# Redesigning a helical minibinder against a bacterial DRTGG domain

The binder covered a largely helical surface of a bacterial DRTGG domain-containing protein, where exposed hydrophobic side chains lay among charged and polar groups.

Target sequence: MTLLEVQKTLQAELLTLNVDLSRDVSSACASDLMSDVLAFHSPNTLILTGLTNQQTIRTVEIADAVGVVFVRGKRPENEIIEFALKKQIPLMTTNYCMYDASGLLYAKGLSGVTEQVRNFHKRND

Starting binder, 88 residues: SNEEEFDRLLRALKKLRKYLLKLKRLKKEKGSSGKKIKKTIKKVEKYFNKAVDVVSEMERGGEPDDEEFIKDLEEFLEEVEELIEELQ

Predicted complex (target, then binder):
């Protein structure tokens, strides 16, 4: 699905104007832990979070996420939005809680990042 | 401070990700002569996993004594950068 389809599904407001919403989203990670965000390196991963501070956006940049959806109507300060725009990181906000937002996207076929974790921690048969 | 250590870890994680991609590309280009590259990839992955664990500990309010690890990681990254430059 595309970032535009994510925006429509979550009824999200785009915070970073003039970014490319036609980009593909292949997976999602929903967490308020930056170590969770850093542990996954799947390409085109969308981040869902309730955290809006600058360390969160820096972490998202380092993880090379395709975009961020803030849940519960959370909004970062304007300076953080400007930083994300400069880095071409799409930011959105939705009124949905994290579980509901995740569930709506999962119902549209957007899977999580569990396969990345299994590859790191070698599964027992 | 934890803020300074967190910033250093983020910068190091960015380099670890970048170097991992470059090393994997170089491994394909060098073929069977890439034994040193393969060993370096494994060390990069090990440092990456440990660095993520340190971030997790800091987020839980821990105050780990990570200065030695961060210094070792930063020195390792300099060695990896030199190897990549040598091979390009």

The binder's first helix laid Leu10, Leu13 and Lys14 across a patch formed by the target's Leu38 and Ile62, while its Asp7 and Arg11 faced target Arg58. Its second helix ran past the target's Met34, Ser35 and Phe120. All structures and outcomes described here came from computation, with no experimental measurement.

## Phe6 to Gln, Arg17 to Ile and Ser56 to Thr

The first candidate brought a predicted loss and could not be placed reliably on the target. Binder Phe6 had rested against target Gln55, and Arg17 had hydrogen-bonded to the backbone of target Leu38 and Phe40, which an isoleucine side chain cannot do. Binder Ser56 had only grazed target Ser35.

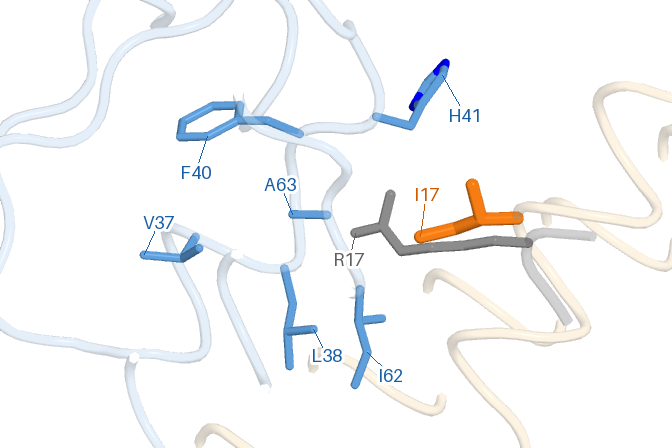
Arg17 to Ile near target Leu38, Phe40 and Ala63, with the old side chain gray, the new one orange and target residues blue. Each close-up shows one of several predicted models, with close polar atoms joined by dashes; the text goes by what most predictions agree on, which may be fewer bonds.

## Glu3 to Thr, Leu10 to Ile and Val55 to Trp

A predicted loss followed, with no dependable binding arrangement. Binder Glu3 had been peripheral, but Leu10 had nestled among the target's Leu38, Arg58 and Ile62, and Val55 against its Ser35 and Leu38. Altered branching or the bulky indole may have spoiled the fit.

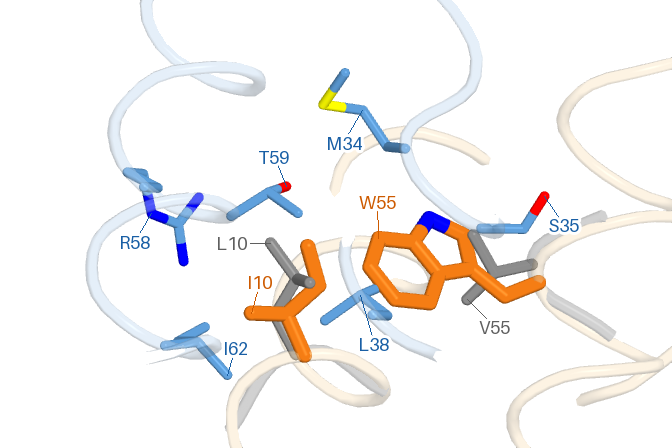
Val55 to Trp and Leu10 to Ile, overlaid on the earlier pose near target Ser35, Leu38, Arg58 and Ile62.

## Tyr19 to His

This replacement made no appreciable predicted difference and was not kept. Neither side chain held a lasting contact with the target, which leaves unexplained why the binder was modelled in another orientation.

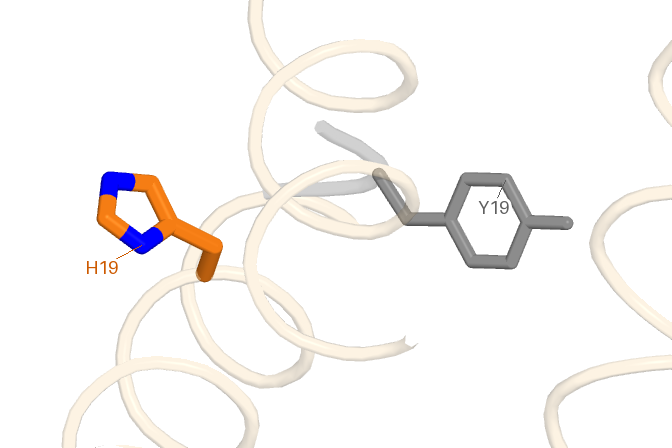
Tyr19 to His, with the old binder overlaid on the new pose and no target residue close enough to draw.

## Phe6 to Tyr, Asp7 to Asn and Glu81 to Arg

The result was a predicted loss, with an uncertain placement. Neutral asparagine could not reproduce the salt bridge from binder Asp7 to target Arg58, and tyrosine added a hydroxyl to the ring that had met target Gln55. Binder Glu81 lay outside the interface, in the third helix.

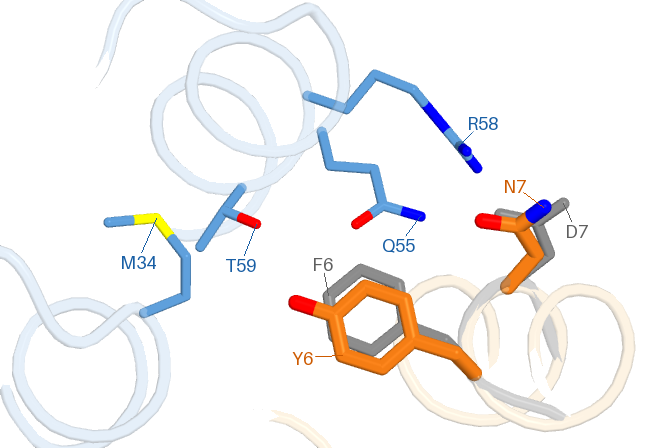
Phe6 to Tyr and Asp7 to Asn, overlaid on the earlier pose near target Gln55 and Arg58.

## Leu10 to Phe, Phe48 to Val and Glu59 to Gln

This candidate registered a predicted loss and had no trustworthy docked structure. It enlarged the binder's central Leu10, removed the ring that had met target Phe120, and neutralized Glu59, which had hydrogen-bonded to target Ser35 and the backbone of Met34 and Ser35. Any of these could have been responsible.

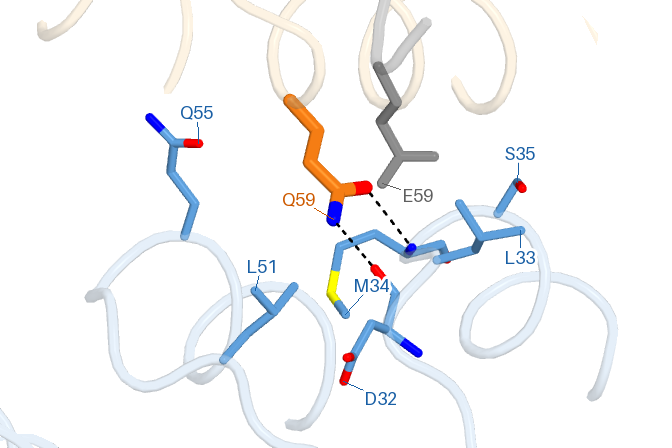
Glu59 to Gln beside target Leu33, Met34 and Ser35.

## Phe6 to Ser, Arg17 to Phe and Val52 to Leu

These replacements gave a predicted loss, leaving the binder's position unresolved. Serine offered target Gln55 little surface, and phenylalanine could not make the hydrogen bonds of binder Arg17. Leucine may also have crowded the spot where binder Val52 had touched target Ser35, Leu38 and Ala39.

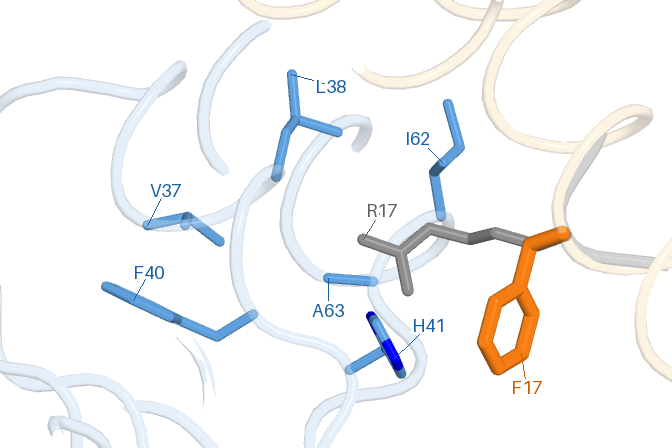
Arg17 to Phe, overlaid on the earlier pose near target Leu38, Phe40 and Ala63.

## Arg11 to Glu

This single replacement produced a large predicted gain. Binder Arg11 had held a positive charge close to target Arg58, and glutamate turned that apparent repulsion into a salt bridge. The binder's Leu10 also reached target Gln55, and its Arg17 bonded to the backbone of target Ile62, although its Lys14 now lay near the like-charged target Lys87. The candidate became the best design so far.

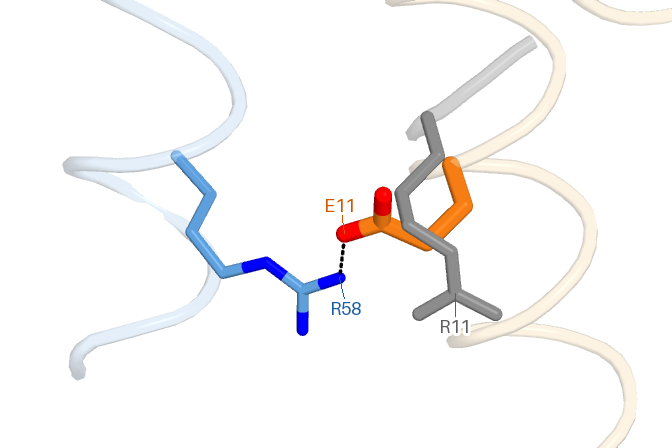
Arg11 to Glu opposite target Arg58.

## Glu45 to Gln, Val55 to Ala and Ser56 to Asn

The predicted loss was large, and no reliable complex emerged. Binder Glu45 and Ser56 had only brushed target Asn124 and Ser35, respectively. Shrinking binder Val55 probably left a gap against target Ser35 and Leu38, though that replacement was not tested alone.

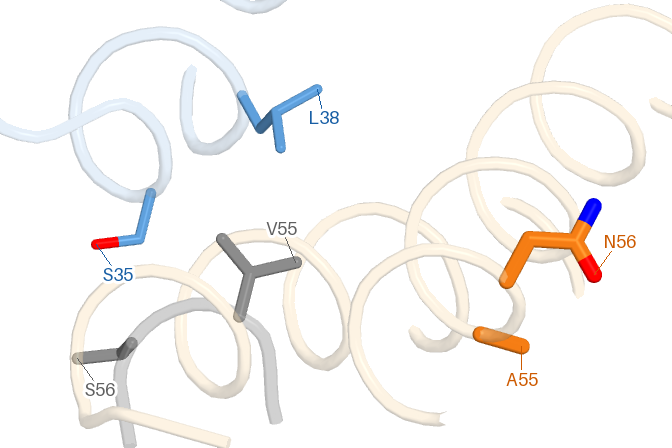
Val55 to Ala and Ser56 to Asn, overlaid on the earlier pose near target Ser35 and Leu38.

## Lys14 to Arg, Phe48 to Tyr and Val55 to Ile

Together these yielded a predicted gain. Binder Arg14 preserved lysine's salt bridge to target Glu61 and its contact with Ile62, without the close approach to target Lys87. Binder Tyr48 stayed against target Phe120, reached His41 and hydrogen-bonded to the backbone of Leu38, as its new hydroxyl allowed.

Binder Ile55 still met target Ser35 but no longer Leu38. The binder also gave up a salt bridge from Arg17 to target Asp64 and a contact from Asn49 to target Phe120. All three replacements entered the best design so far, with their individual contributions unknown.

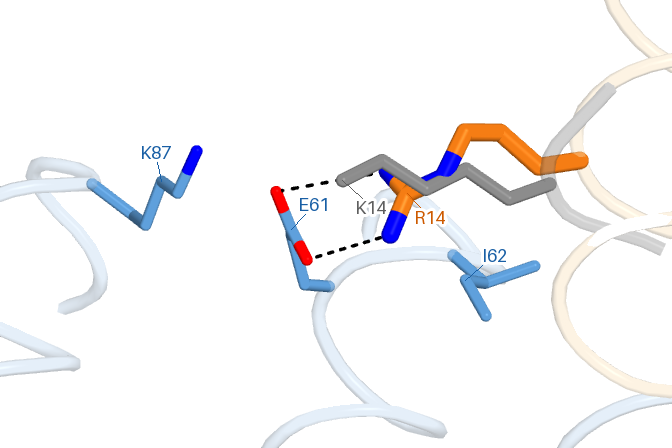
Lys14 to Arg among target Glu61, Ile62 and Lys87.

## Glu3 to Phe, Asp7 to Glu and Glu59 to Asp

The candidate showed a predicted loss that its contacts did not explain. Binder Phe3 settled against target Gln55, Glu7 kept the salt bridge to target Arg58, and Asp59 retained the hydrogen bonds to target Met34 and Ser35. Binder Ile55 even added contacts with target Met34 and Leu38.

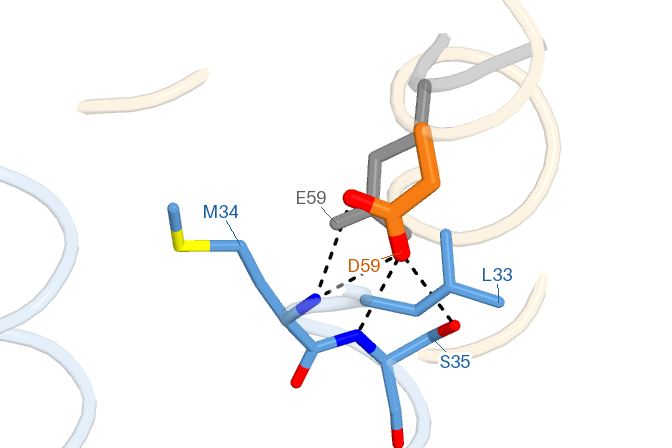
Glu59 to Asp beside target Leu33, Met34 and Ser35.

## Lys24 to Asp, Glu45 to Asp and Ser56 to Asp

A large predicted loss accompanied these replacements. The binder adopted another orientation, in which its previously uninvolved position 24 hydrogen-bonded to target His41. Its position 56 lost a faint contact with target Ser35, and position 45 remained uninvolved. The added negative charge may have favored the rearrangement, but the contacts did not establish why.

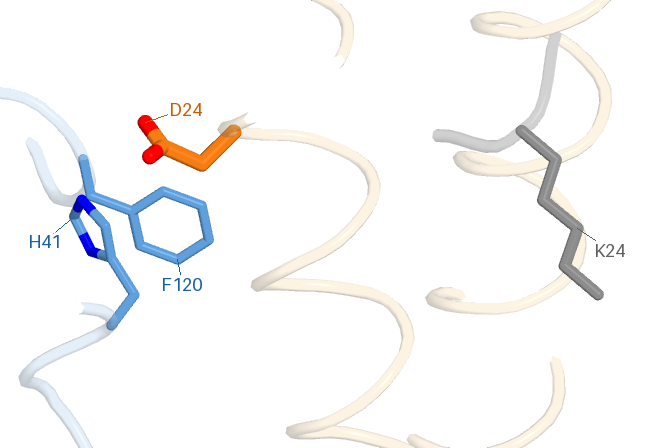
Lys24 to Asp near target His41 and Phe120, with the old binder overlaid on the new pose.

## Glu11 to Lys, Lys27 to Arg and Glu59 to Lys

The charge reversals and their companion replacement led to a large predicted loss. Binder Glu11 had by now only skimmed target Arg58, but lysine restored a positive charge on that side. Binder Lys59 could not accept glutamate's hydrogen bonds from target Met34 and Ser35. In the repositioned binder neither lysine engaged the target, while Arg27 came to rest on target Phe120.

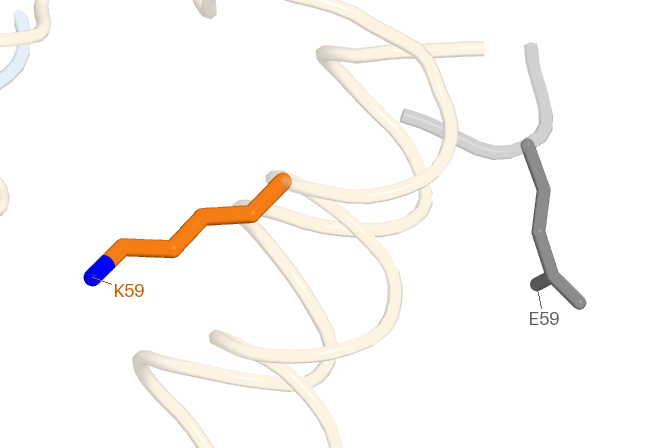
Glu59 to Lys, with the old binder overlaid on the new pose and no target residue within drawing range.

## Glu45 to Ser, Asn49 to Val and Glu59 to Tyr

Here the outcome was a predicted loss. The binder docked differently, with none of the new side chains holding the target. Its Glu45 had been uninvolved and its Asn49 had only grazed target Phe120 and His121, so losing the Glu59 hydrogen bonds was the most plausible cause.

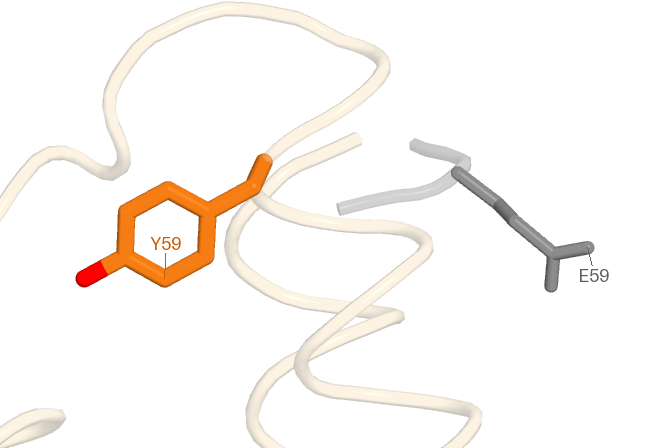
Glu59 to Tyr, with the old binder overlaid on the new pose and no target residue near enough to show.

## Leu20 to Glu, Lys24 to Arg and Glu59 to Leu

This combination incurred a large predicted loss. Binder Leu59 had no polar group for target Met34 and Ser35 and fell out of contact. The binder shifted, bringing its Arg24 against target His41 and Phe120 and its Glu20 just within reach of His41. Its Glu3 and Phe6 picked up target Arg58, but its Leu13 and Tyr48 lost their hold on target Leu38.

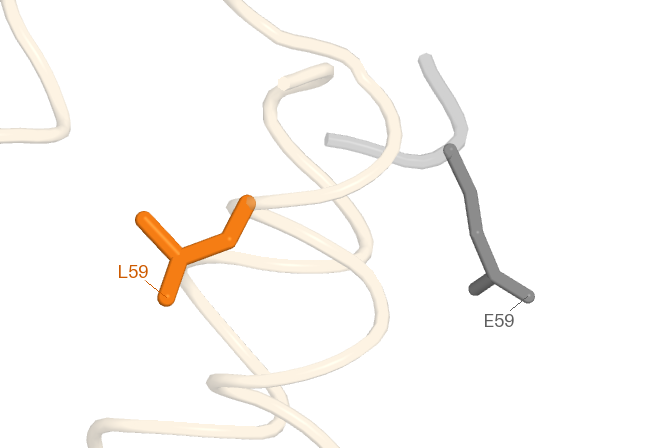
Glu59 to Leu, with the old binder overlaid on the new pose and no target residue close enough to appear.

## Leu10 to Pro, Arg14 to Tyr and Lys27 to Arg

The candidate suffered a large predicted loss. Binder Pro10 only skimmed target Arg58 and Ile62, where leucine had fitted closely. Binder Tyr14 kept target Ile62 but forfeited the salt bridge to Glu61, and Arg27 stayed clear of the target. The binder's Phe6 and Leu13 also lost contacts, as might happen if proline distorted the first helix.

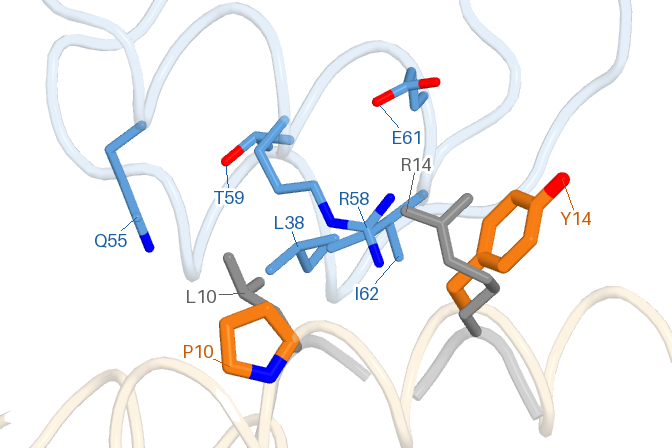
Leu10 to Pro and Arg14 to Tyr facing target Arg58, Glu61 and Ile62.

## Phe6 to Tyr, Glu45 to Lys and Glu82 to Lys

These replacements caused a large predicted loss. The binder changed orientation, and its Tyr6 touched target Gln55 but not Met34, whereas phenylalanine had reached both. Binder positions 45 and 82 had no persistent target contact before or after, so the contacts explained little.

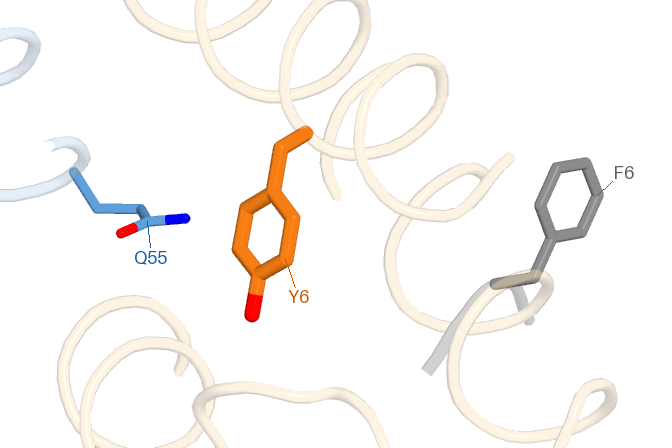
Phe6 to Tyr beside target Gln55, with the old binder overlaid on the new pose.

## Leu13 to Ile, Leu21 to Lys and Asn49 to Lys

A predicted gain resulted, and all three were kept. Binder Ile13 maintained the contact with target Leu38, and position 21 remained outside the interface. Binder Lys49 lay against target Phe120, which asparagine had only grazed. Its longer hydrocarbon stem may have suited the ring, although the gain belonged to the combination.

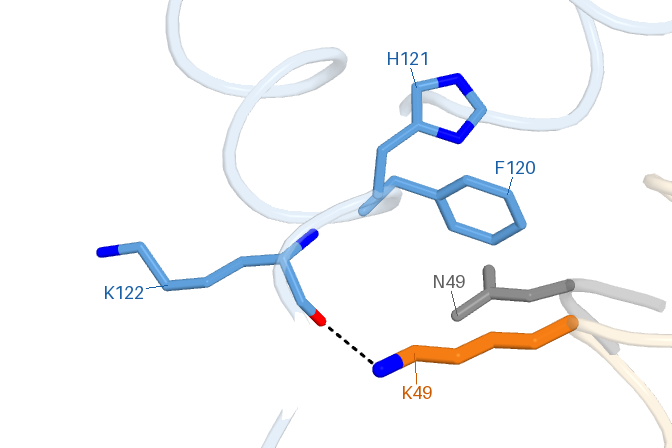
Asn49 to Lys near target Phe120, His121 and Lys122.

## The resulting design

That candidate was the best overall, with a confidently modelled interface and a large predicted gain over the start. It carried Glu11, Ile13, Arg14, Lys21, Tyr48, Lys49 and Ile55.

Final binder: SNEEEFDRLLEAIRKLRKYLKKLKRLKKEKGSSGKKIKKTIKKVEKYYKKAVDVISEMERGGEPDDEEFIKDLEEFLEEVEELIEELQ

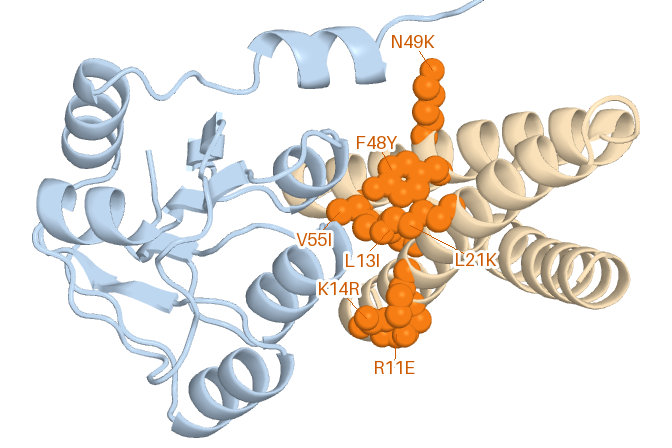
The final complex, with the target pale blue, the binder pale orange and side chains that differ from the start as orange spheres.

## What the predictions favored on this target

The clearest preference was for negative charge opposite target Arg58. Binder Asp7 and Glu11 both formed salt bridges there, and Arg11 to Glu was the only gain traced to a single replacement. The predictions also favored Glu59 against target Met34 and Ser35. Every candidate that replaced it fared worse, even with aspartate, though always alongside other changes.

Between these sites, the favored binder placed aliphatic side chains at positions 10, 13, 52 and 55 against the target's Ile62, Leu38 and Ser35, with Phe6 on target Gln55. Binder Arg14 paired with target Glu61, and Arg17 hydrogen-bonded to target His41 and the backbone of Ile62 and Ala63. Binder Tyr48 and Lys49 covered target Phe120, with the tyrosine also bonding to the backbone of target Leu38.

The predictions argued against a positive charge at binder position 11 and, less directly, against proline at 10, hydrophobic residues at 17, and very small or very bulky side chains at 55.